# Editing a minibinder against a PadR regulator

The target is a bacterial transcription regulator, a PadR N-terminal domain-containing protein.

Target sequence: MSESPHAPLGVFEEQVVVAVLRTRDEAYGMQVRREIERVTDRDVAIGAVYATLDRLEAKGLLLSTRVRADGPSRRLFAVTPVGARALADTRAMRERLWQGVDVRGLLVLAGT

Starting binder: ESRAVAEARRIVLSQIDPDERAPVEAELRRLVAEGPQPAEELVGSLFDFVYDLRRALRRARRRR

This is the structural model for those sequences.
Amino acid sequence: MSESPHAPLGVFEEQVVVAVLRTRDEAYGMQVRREIERVTDRDVAIGAVYATLDRLEAKGLLLSTRVRADGPSRRLFAVTPVGARALADTRAMRERLWQGVDVRGLLVLAGT
Amino acid sequence: ESRAVAEARRIVLSQIDPDERAPVEAELRRLVAEGPQPAEELVGSLFDFVYDLRRALRRARRRR
Repeated sequence: MSESPHAPLGVFEEQVVVAVLRTRDEAYGMQVRREIERVTDRDVAIGAVYATLDRLEAKGLLLSTRVRADGPSRRLFAVTPVGARALADTRAMRERLWQGVDVRGLLVLAGT
Repeated sequence: ESRAVAEARRIVLSQIDPDERAPVEAELRRLVAEGPQPAEELVGSLFDFVYDLRRALRRARRRR
């Protein structure tokens, strides 16, 4: 079925898009994985990263180019203008979601 | 086989479909024949190959 451009990015999709932005000119799949792991302090399967990169490119939110003239070409990813809009909208939606939530009260409920 | 090759095979084969395994093994053998490479380079090359393979398989399925 059609993947609606109105749906917000999933949590992992958001992490991947942000990691592509953060790695700029070195946004290869392995570097994207490392950046997600660095920022989130979580282990991430490289296959999940590549699957998500491929889906995001299929949706037009990322694009890839083949680079390296001296051996097997590697895909370098970049965020498209549509992808940047999707990321910004996702962040704005999350900010609205958390607006008014008492974080201090949340920690009390969890029992620290 | 080298440690790098074994590691790359383990990572990639665990994350692809069964019908993709034979082509991926063939591509790994081709990459190994080009000379030694670090595991990370092999993994990246193999996942980029899987991307192309999946597109080719989708095109073939649509024509049927």

All structures and outcomes here come from computation, not from measurement.

## Helix 3 and the target's arginines

The first mutant gives the binder valine in place of Glu34, glutamine in place of Asp48, asparagine in place of Tyr51 and tryptophan in place of Asp52. Predicted binding deteriorates sharply relative to the start, which remains the working design. Originally, on helix 3, Asp48 and Asp52 form salt bridges with target Arg75 and Arg66 respectively, and Tyr51 rests against Arg75. The mutant cannot be placed reliably, perhaps because that charge pairing is gone.

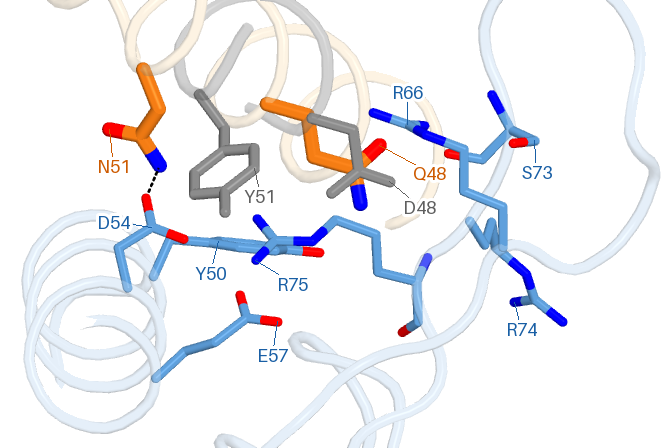
Glutamine in place of Asp48 and asparagine in place of Tyr51 (old side chains gray, new orange), near target Tyr50 and Arg75 (blue). In every panel, a dashed line is a polar contact in that particular model; the text goes by what most predictions agree on, which may be fewer bonds.

With phenylalanine in place of Gln15 and arginine in place of Gly44, the result is a loss in predicted binding. Gln15, on helix 1, lies against target Gly47, while Gly44 grazes target Tyr50. Larger side chains may crowd these spots, though the new arrangement is uncertain.

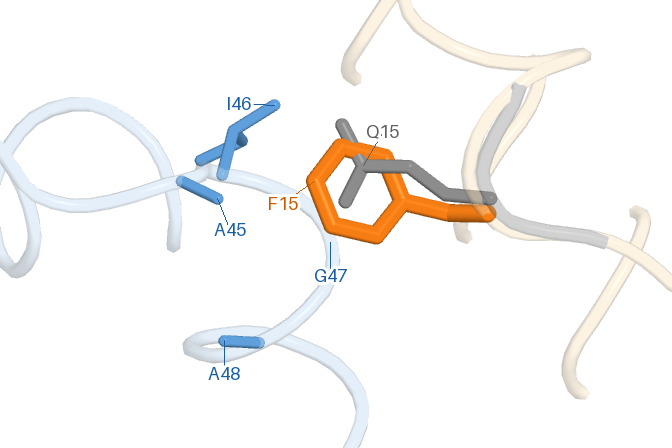
Phenylalanine in place of Gln15, overlaid on the earlier pose near target Ile46 and Gly47.

Next come aspartate in place of Glu41, glutamate in place of Asp48, and arginine in place of both Phe47 and Asp52. This set is predicted to greatly underperform the working design. Phe47 normally covers target Gly47 and Tyr50, and the acids pair with target Arg74, Arg75 and Arg66. No dependable complex emerges, plausibly because this positive surface repels added arginines.

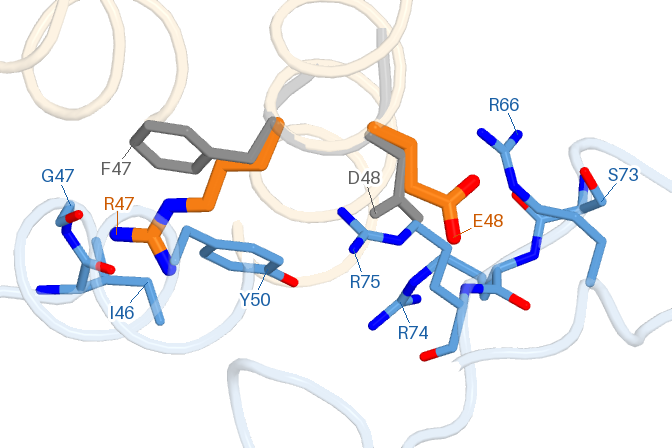
Glutamate in place of Asp48 and arginine in place of Phe47, overlaid near target Tyr50 and Arg75.

A mutant with tyrosine in place of Gln15, phenylalanine in place of Leu31 and Asp48, and glycine in place of Tyr51 shows much poorer modelled binding. Its position is unresolved. It removes both side chains that hold target Arg75, and glycine may also loosen helix 3.

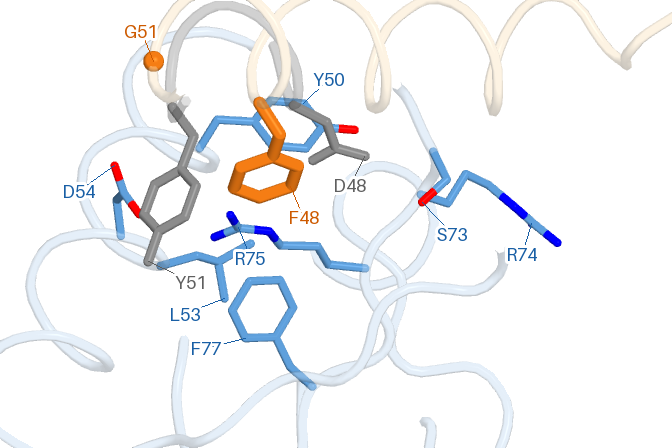
Phenylalanine in place of Asp48 and glycine in place of Tyr51, near target Tyr50, Arg75 and Phe77.

## Glu40 and the aromatic contacts

Arginine in place of Leu31 with lysine in place of Glu40 makes computed binding far weaker. Glu40 leans on target Met30 and pairs with target Arg34, so lysine would turn attraction into repulsion. That remains an inference, since helix 2 changes too and the complex is poorly defined.

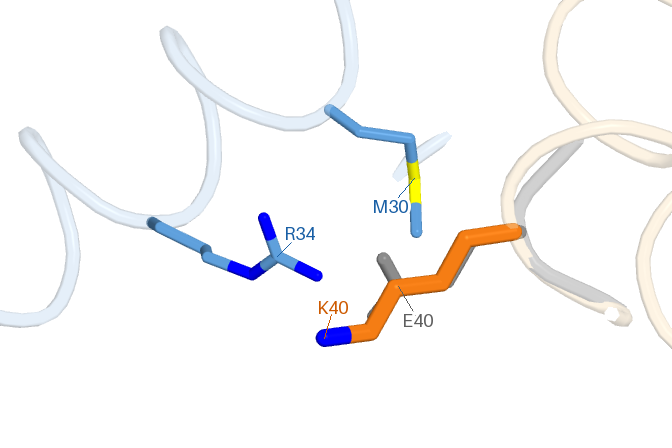
Lysine in place of Glu40, overlaid near target Met30 and Arg34.

Tyrosine in place of Glu40 with glutamine in place of Asp52 is expected to strongly disfavor complex formation. Neutral side chains cannot keep the salt bridges to target Arg34 and Arg66, which may be why the binder finds no settled position.

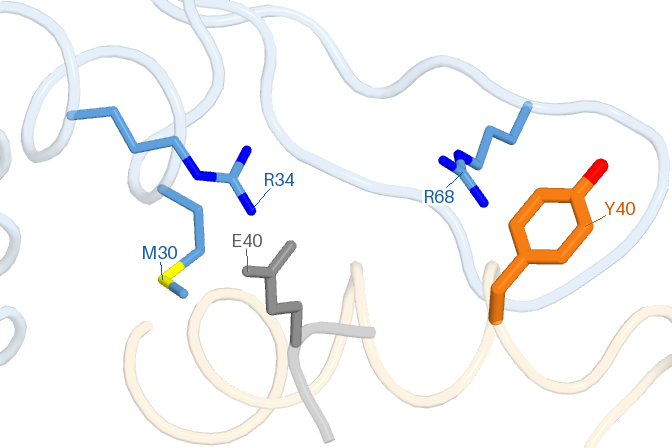
Tyrosine in place of Glu40, overlaid near target Met30, Arg34 and Arg68.

For alanine in place of Gly44, arginine in place of Phe47, glutamate in place of Asp48 and phenylalanine in place of Tyr51, predicted binding deteriorates greatly. The new contacts are unclear. Trading the ring beside target Tyr50 for a positive charge is the most drastic edit, but the conservative ones could matter too.

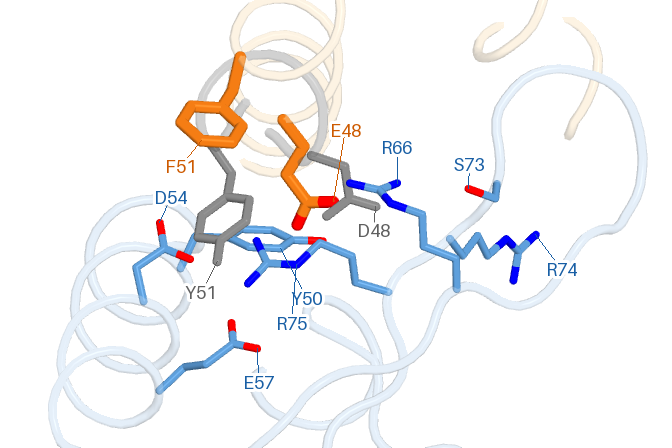
Glutamate in place of Asp48 and phenylalanine in place of Tyr51, near target Tyr50, Glu57 and Arg75.

Asparagine in place of Glu34 with tryptophan in place of Glu40 gives a loss in computed binding. Binder Glu34 has no lasting target contact, so suspicion falls on removing the acid facing target Arg34. There is no trustworthy placement to confirm this.

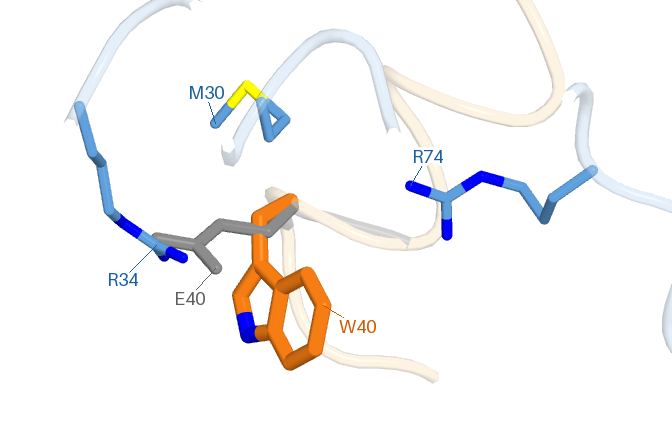
Tryptophan in place of Glu40, overlaid near target Met30, Arg34 and Arg74.

Glycine in place of Phe47 with glutamate in place of Tyr51 is predicted to fall far short of the working design. The rings that meet target Gly47, Tyr50 and Arg75 disappear, probably leaving too little packing surface to define a bound position.

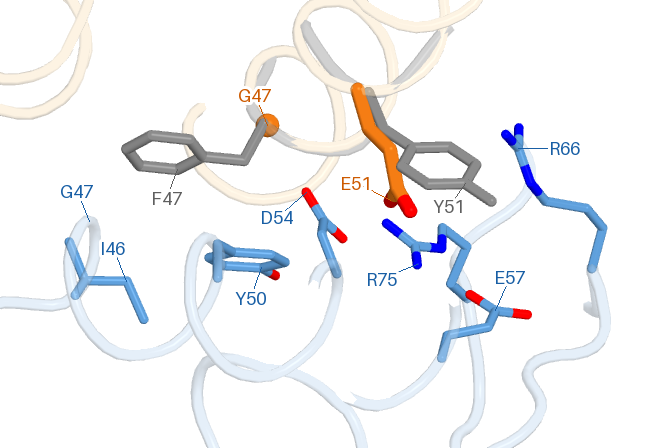
Glutamate in place of Tyr51 and glycine in place of Phe47, overlaid near target Tyr50, Asp54 and Arg75.

The mutant with methionine in place of Gln15 and glycine in place of Asp52 shows poorer predicted binding. Its geometry is uncertain, but it gives up an amide beside target Gly47 and the charge that pairs with target Arg66. The start is still the working design.

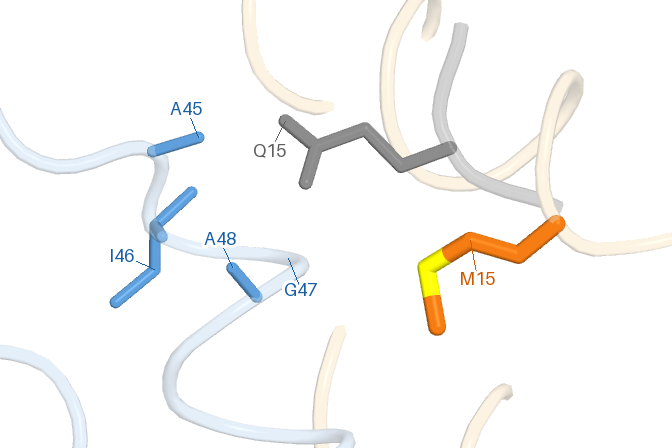
Methionine in place of Gln15, overlaid near target Ile46 and Gly47.

## The rim and the central contacts

Proline in place of Asp17, glutamate in place of Arg30, alanine in place of Val32 and arginine in place of Glu34 are together expected to strongly favor complex formation. All four enter the working design. Position 17 is in a loop, the others in helix 2, and none previously holds a target contact. Now binder Arg34 just brushes target Pro72. Elsewhere, Val43 shifts from target Ile46 to Met30, while Gln15 and Phe47 stop packing against target Gly47. These contacts hardly explain so large a gain; an effect on the binder's fold is possible.

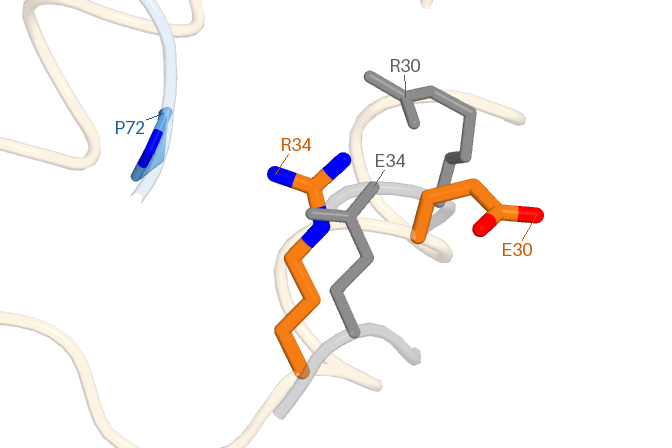
Arginine in place of Glu34 and glutamate in place of Arg30, with target Pro72.

Threonine in place of Ile11 with arginine in place of Leu57 makes modelled binding weaker than in the new working design. Position 11, on helix 1, trades a faint touch on target Gly47 for one on Ile46, and position 57 stays out of steady contact. Val43 returns from target Met30 to Ile46, Phe47 regains target Gly47, and Asp48 gains a salt bridge to target Arg75. Added contacts alone do not ensure a better prediction.

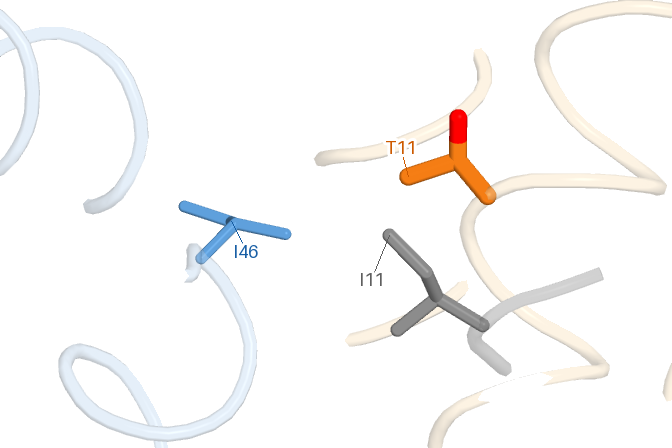
Threonine in place of Ile11 near target Ile46, with the old binder overlaid on the new pose.

With arginine in place of Glu40 and glutamate in place of Asp48, predicted binding deteriorates steeply. No convincing complex forms in the model. Arginine would face the like charge of target Arg34, and the longer acid may miss Asp48's hydrogen bond to the backbone of target Arg75.

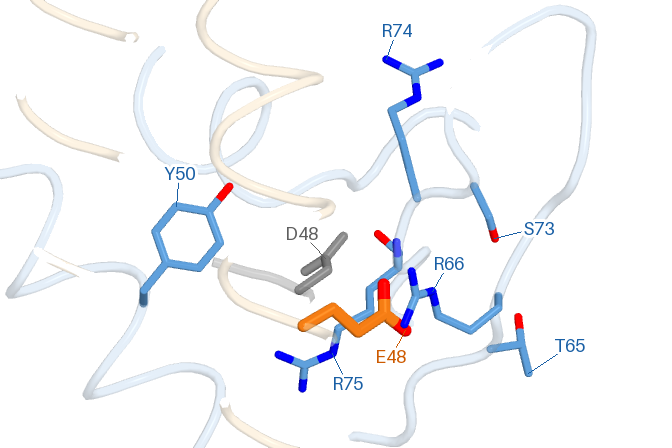
Glutamate in place of Asp48, overlaid near target Tyr50, Arg66 and Arg75.

Histidine in place of Phe47 with arginine in place of Asp52 brings a large loss in computed binding. The mutant has no clear placement. A smaller, more polar ring probably suits target Ile46 and Tyr50 less well, and the charge facing target Arg66 is reversed.

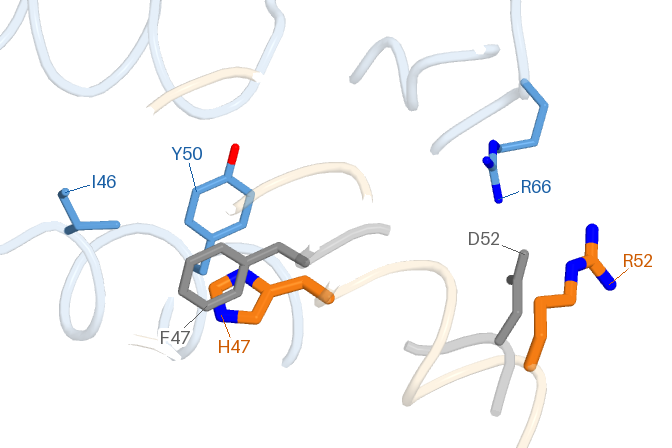
Arginine in place of Asp52 and histidine in place of Phe47, overlaid near target Ile46, Tyr50 and Arg66.

Tryptophan in place of Glu7, alanine in place of Glu40, isoleucine in place of Val43 and phenylalanine in place of Gly44 are predicted to underperform the working design by a wide margin. The acid pairing with target Arg34 is lost. Extra bulk near target Ile46, Met30 and Tyr50 may also interfere, though the structure is too uncertain to tell.

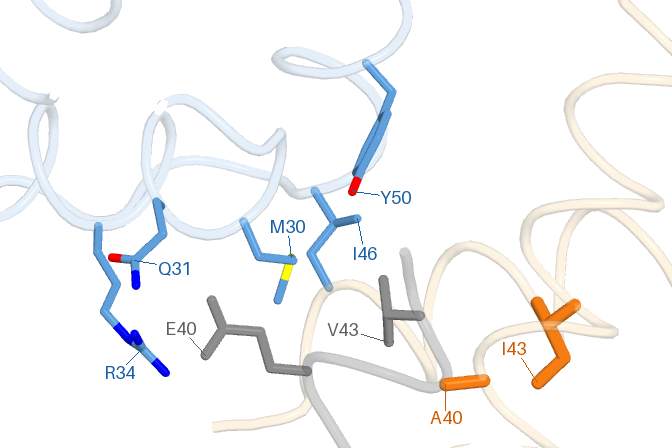
Alanine in place of Glu40 and isoleucine in place of Val43, overlaid near target Met30, Arg34 and Ile46.

## Helix 1 and the ends of helix 3

The mutant with threonine in place of Ile11 and histidine in place of Arg21, on helix 2, shows better predicted binding and becomes the working design. Neither new residue holds a target contact. However, Gln15 gains a hydrogen bond to the backbone of target Gly47, Phe47 settles against that glycine, and Glu41 pairs with target Arg74. Since Thr11 also appears in a losing mutant, its effect may depend on its partner edit, or His21 may supply the gain.

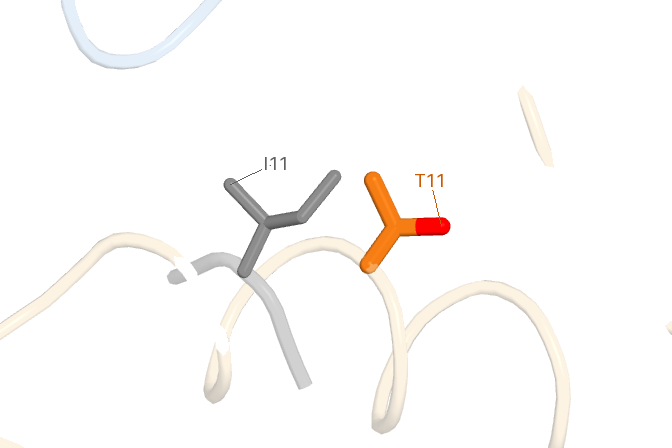
Threonine in place of Ile11, with the old binder overlaid on the new pose and no target residue close enough to draw.

Aspartate in place of both Glu40 and Tyr51, tyrosine in place of Asp52 and asparagine in place of Arg55 make computed binding far weaker. In the working design, Tyr51 nestles among target Tyr50, Leu53, Asp54, Arg75 and Phe77 and hydrogen-bonds to Glu57, while Asp52 bridges target Arg66 and Arg75. Losing these, and shortening the acid facing target Arg34, probably outweighs relieving the repulsion between binder Arg55 and target Arg75. The mutant's own contacts cannot be assigned.

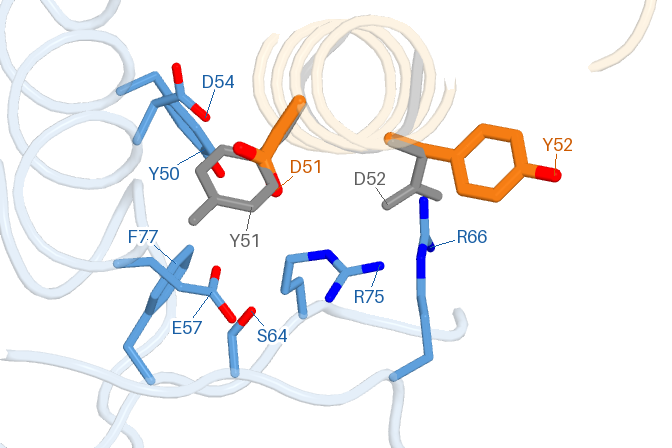
Aspartate in place of Tyr51 and tyrosine in place of Asp52, overlaid near target Glu57, Arg66, Arg75 and Phe77.

Arginine in place of both Gln37 and Leu57 is expected to favor complex formation, and both edits are kept. Arg37, in a loop, skims target Pro72, Arg57 has no regular target partner, and Glu41 loses its salt bridge to target Arg74. The contacts leave this gain unexplained.

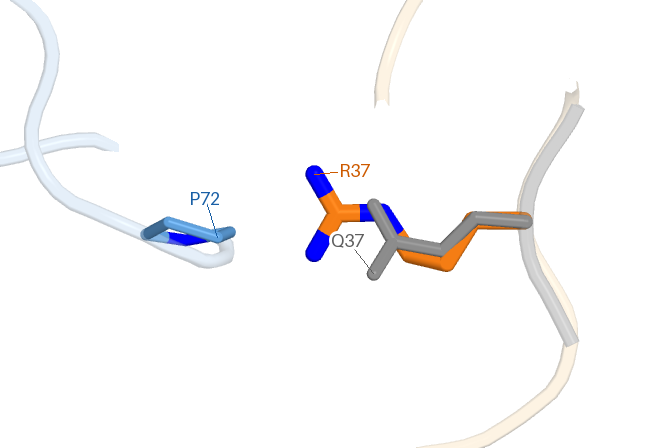
Arginine in place of Gln37, near target Pro72.

## The whole interface

That last mutant is the best overall, with far better predicted binding than the start. It carries Thr11, Pro17, His21, Glu30, Ala32, Arg34, Arg37 and Arg57.

Final binder: ESRAVAEARRTVLSQIPPDEHAPVEAELRELAARGPRPAEELVGSLFDFVYDLRRARRRARRRR

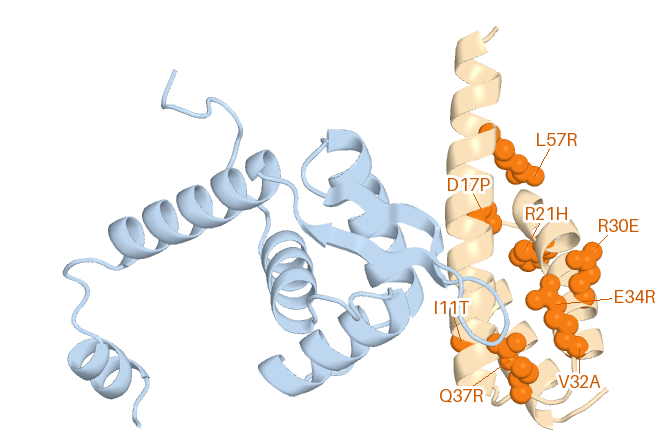
The final complex, with the target pale blue, the binder pale orange and side chains changed from the start as orange spheres.

The predictions favor a helix that presents aromatic rings among acids. Binder Phe47 covers target Ile46, Gly47 and Tyr50, while Tyr51 fills the patch around target Leu53 and Phe77 and hydrogen-bonds to Glu57. Among the acids, Glu40 pairs with target Arg34, Asp52 with target Arg66 and Arg75, and the short Asp48 hydrogen-bonds to target Tyr50 and the Arg75 backbone.

Around that core, nonpolar Val43 and Leu31 meet target Met30 and Pro72, polar Gln15 reaches the backbone of target Gly47, and Arg55 and Arg58 pair with target Glu57 and Asp54.

The predictions disfavor removing or reversing the core acids, changing their length, replacing the rings or enlarging Gly44, although none of these edits is tested alone. They favor leaving that face intact and varying the loops and helix positions with little direct target contact.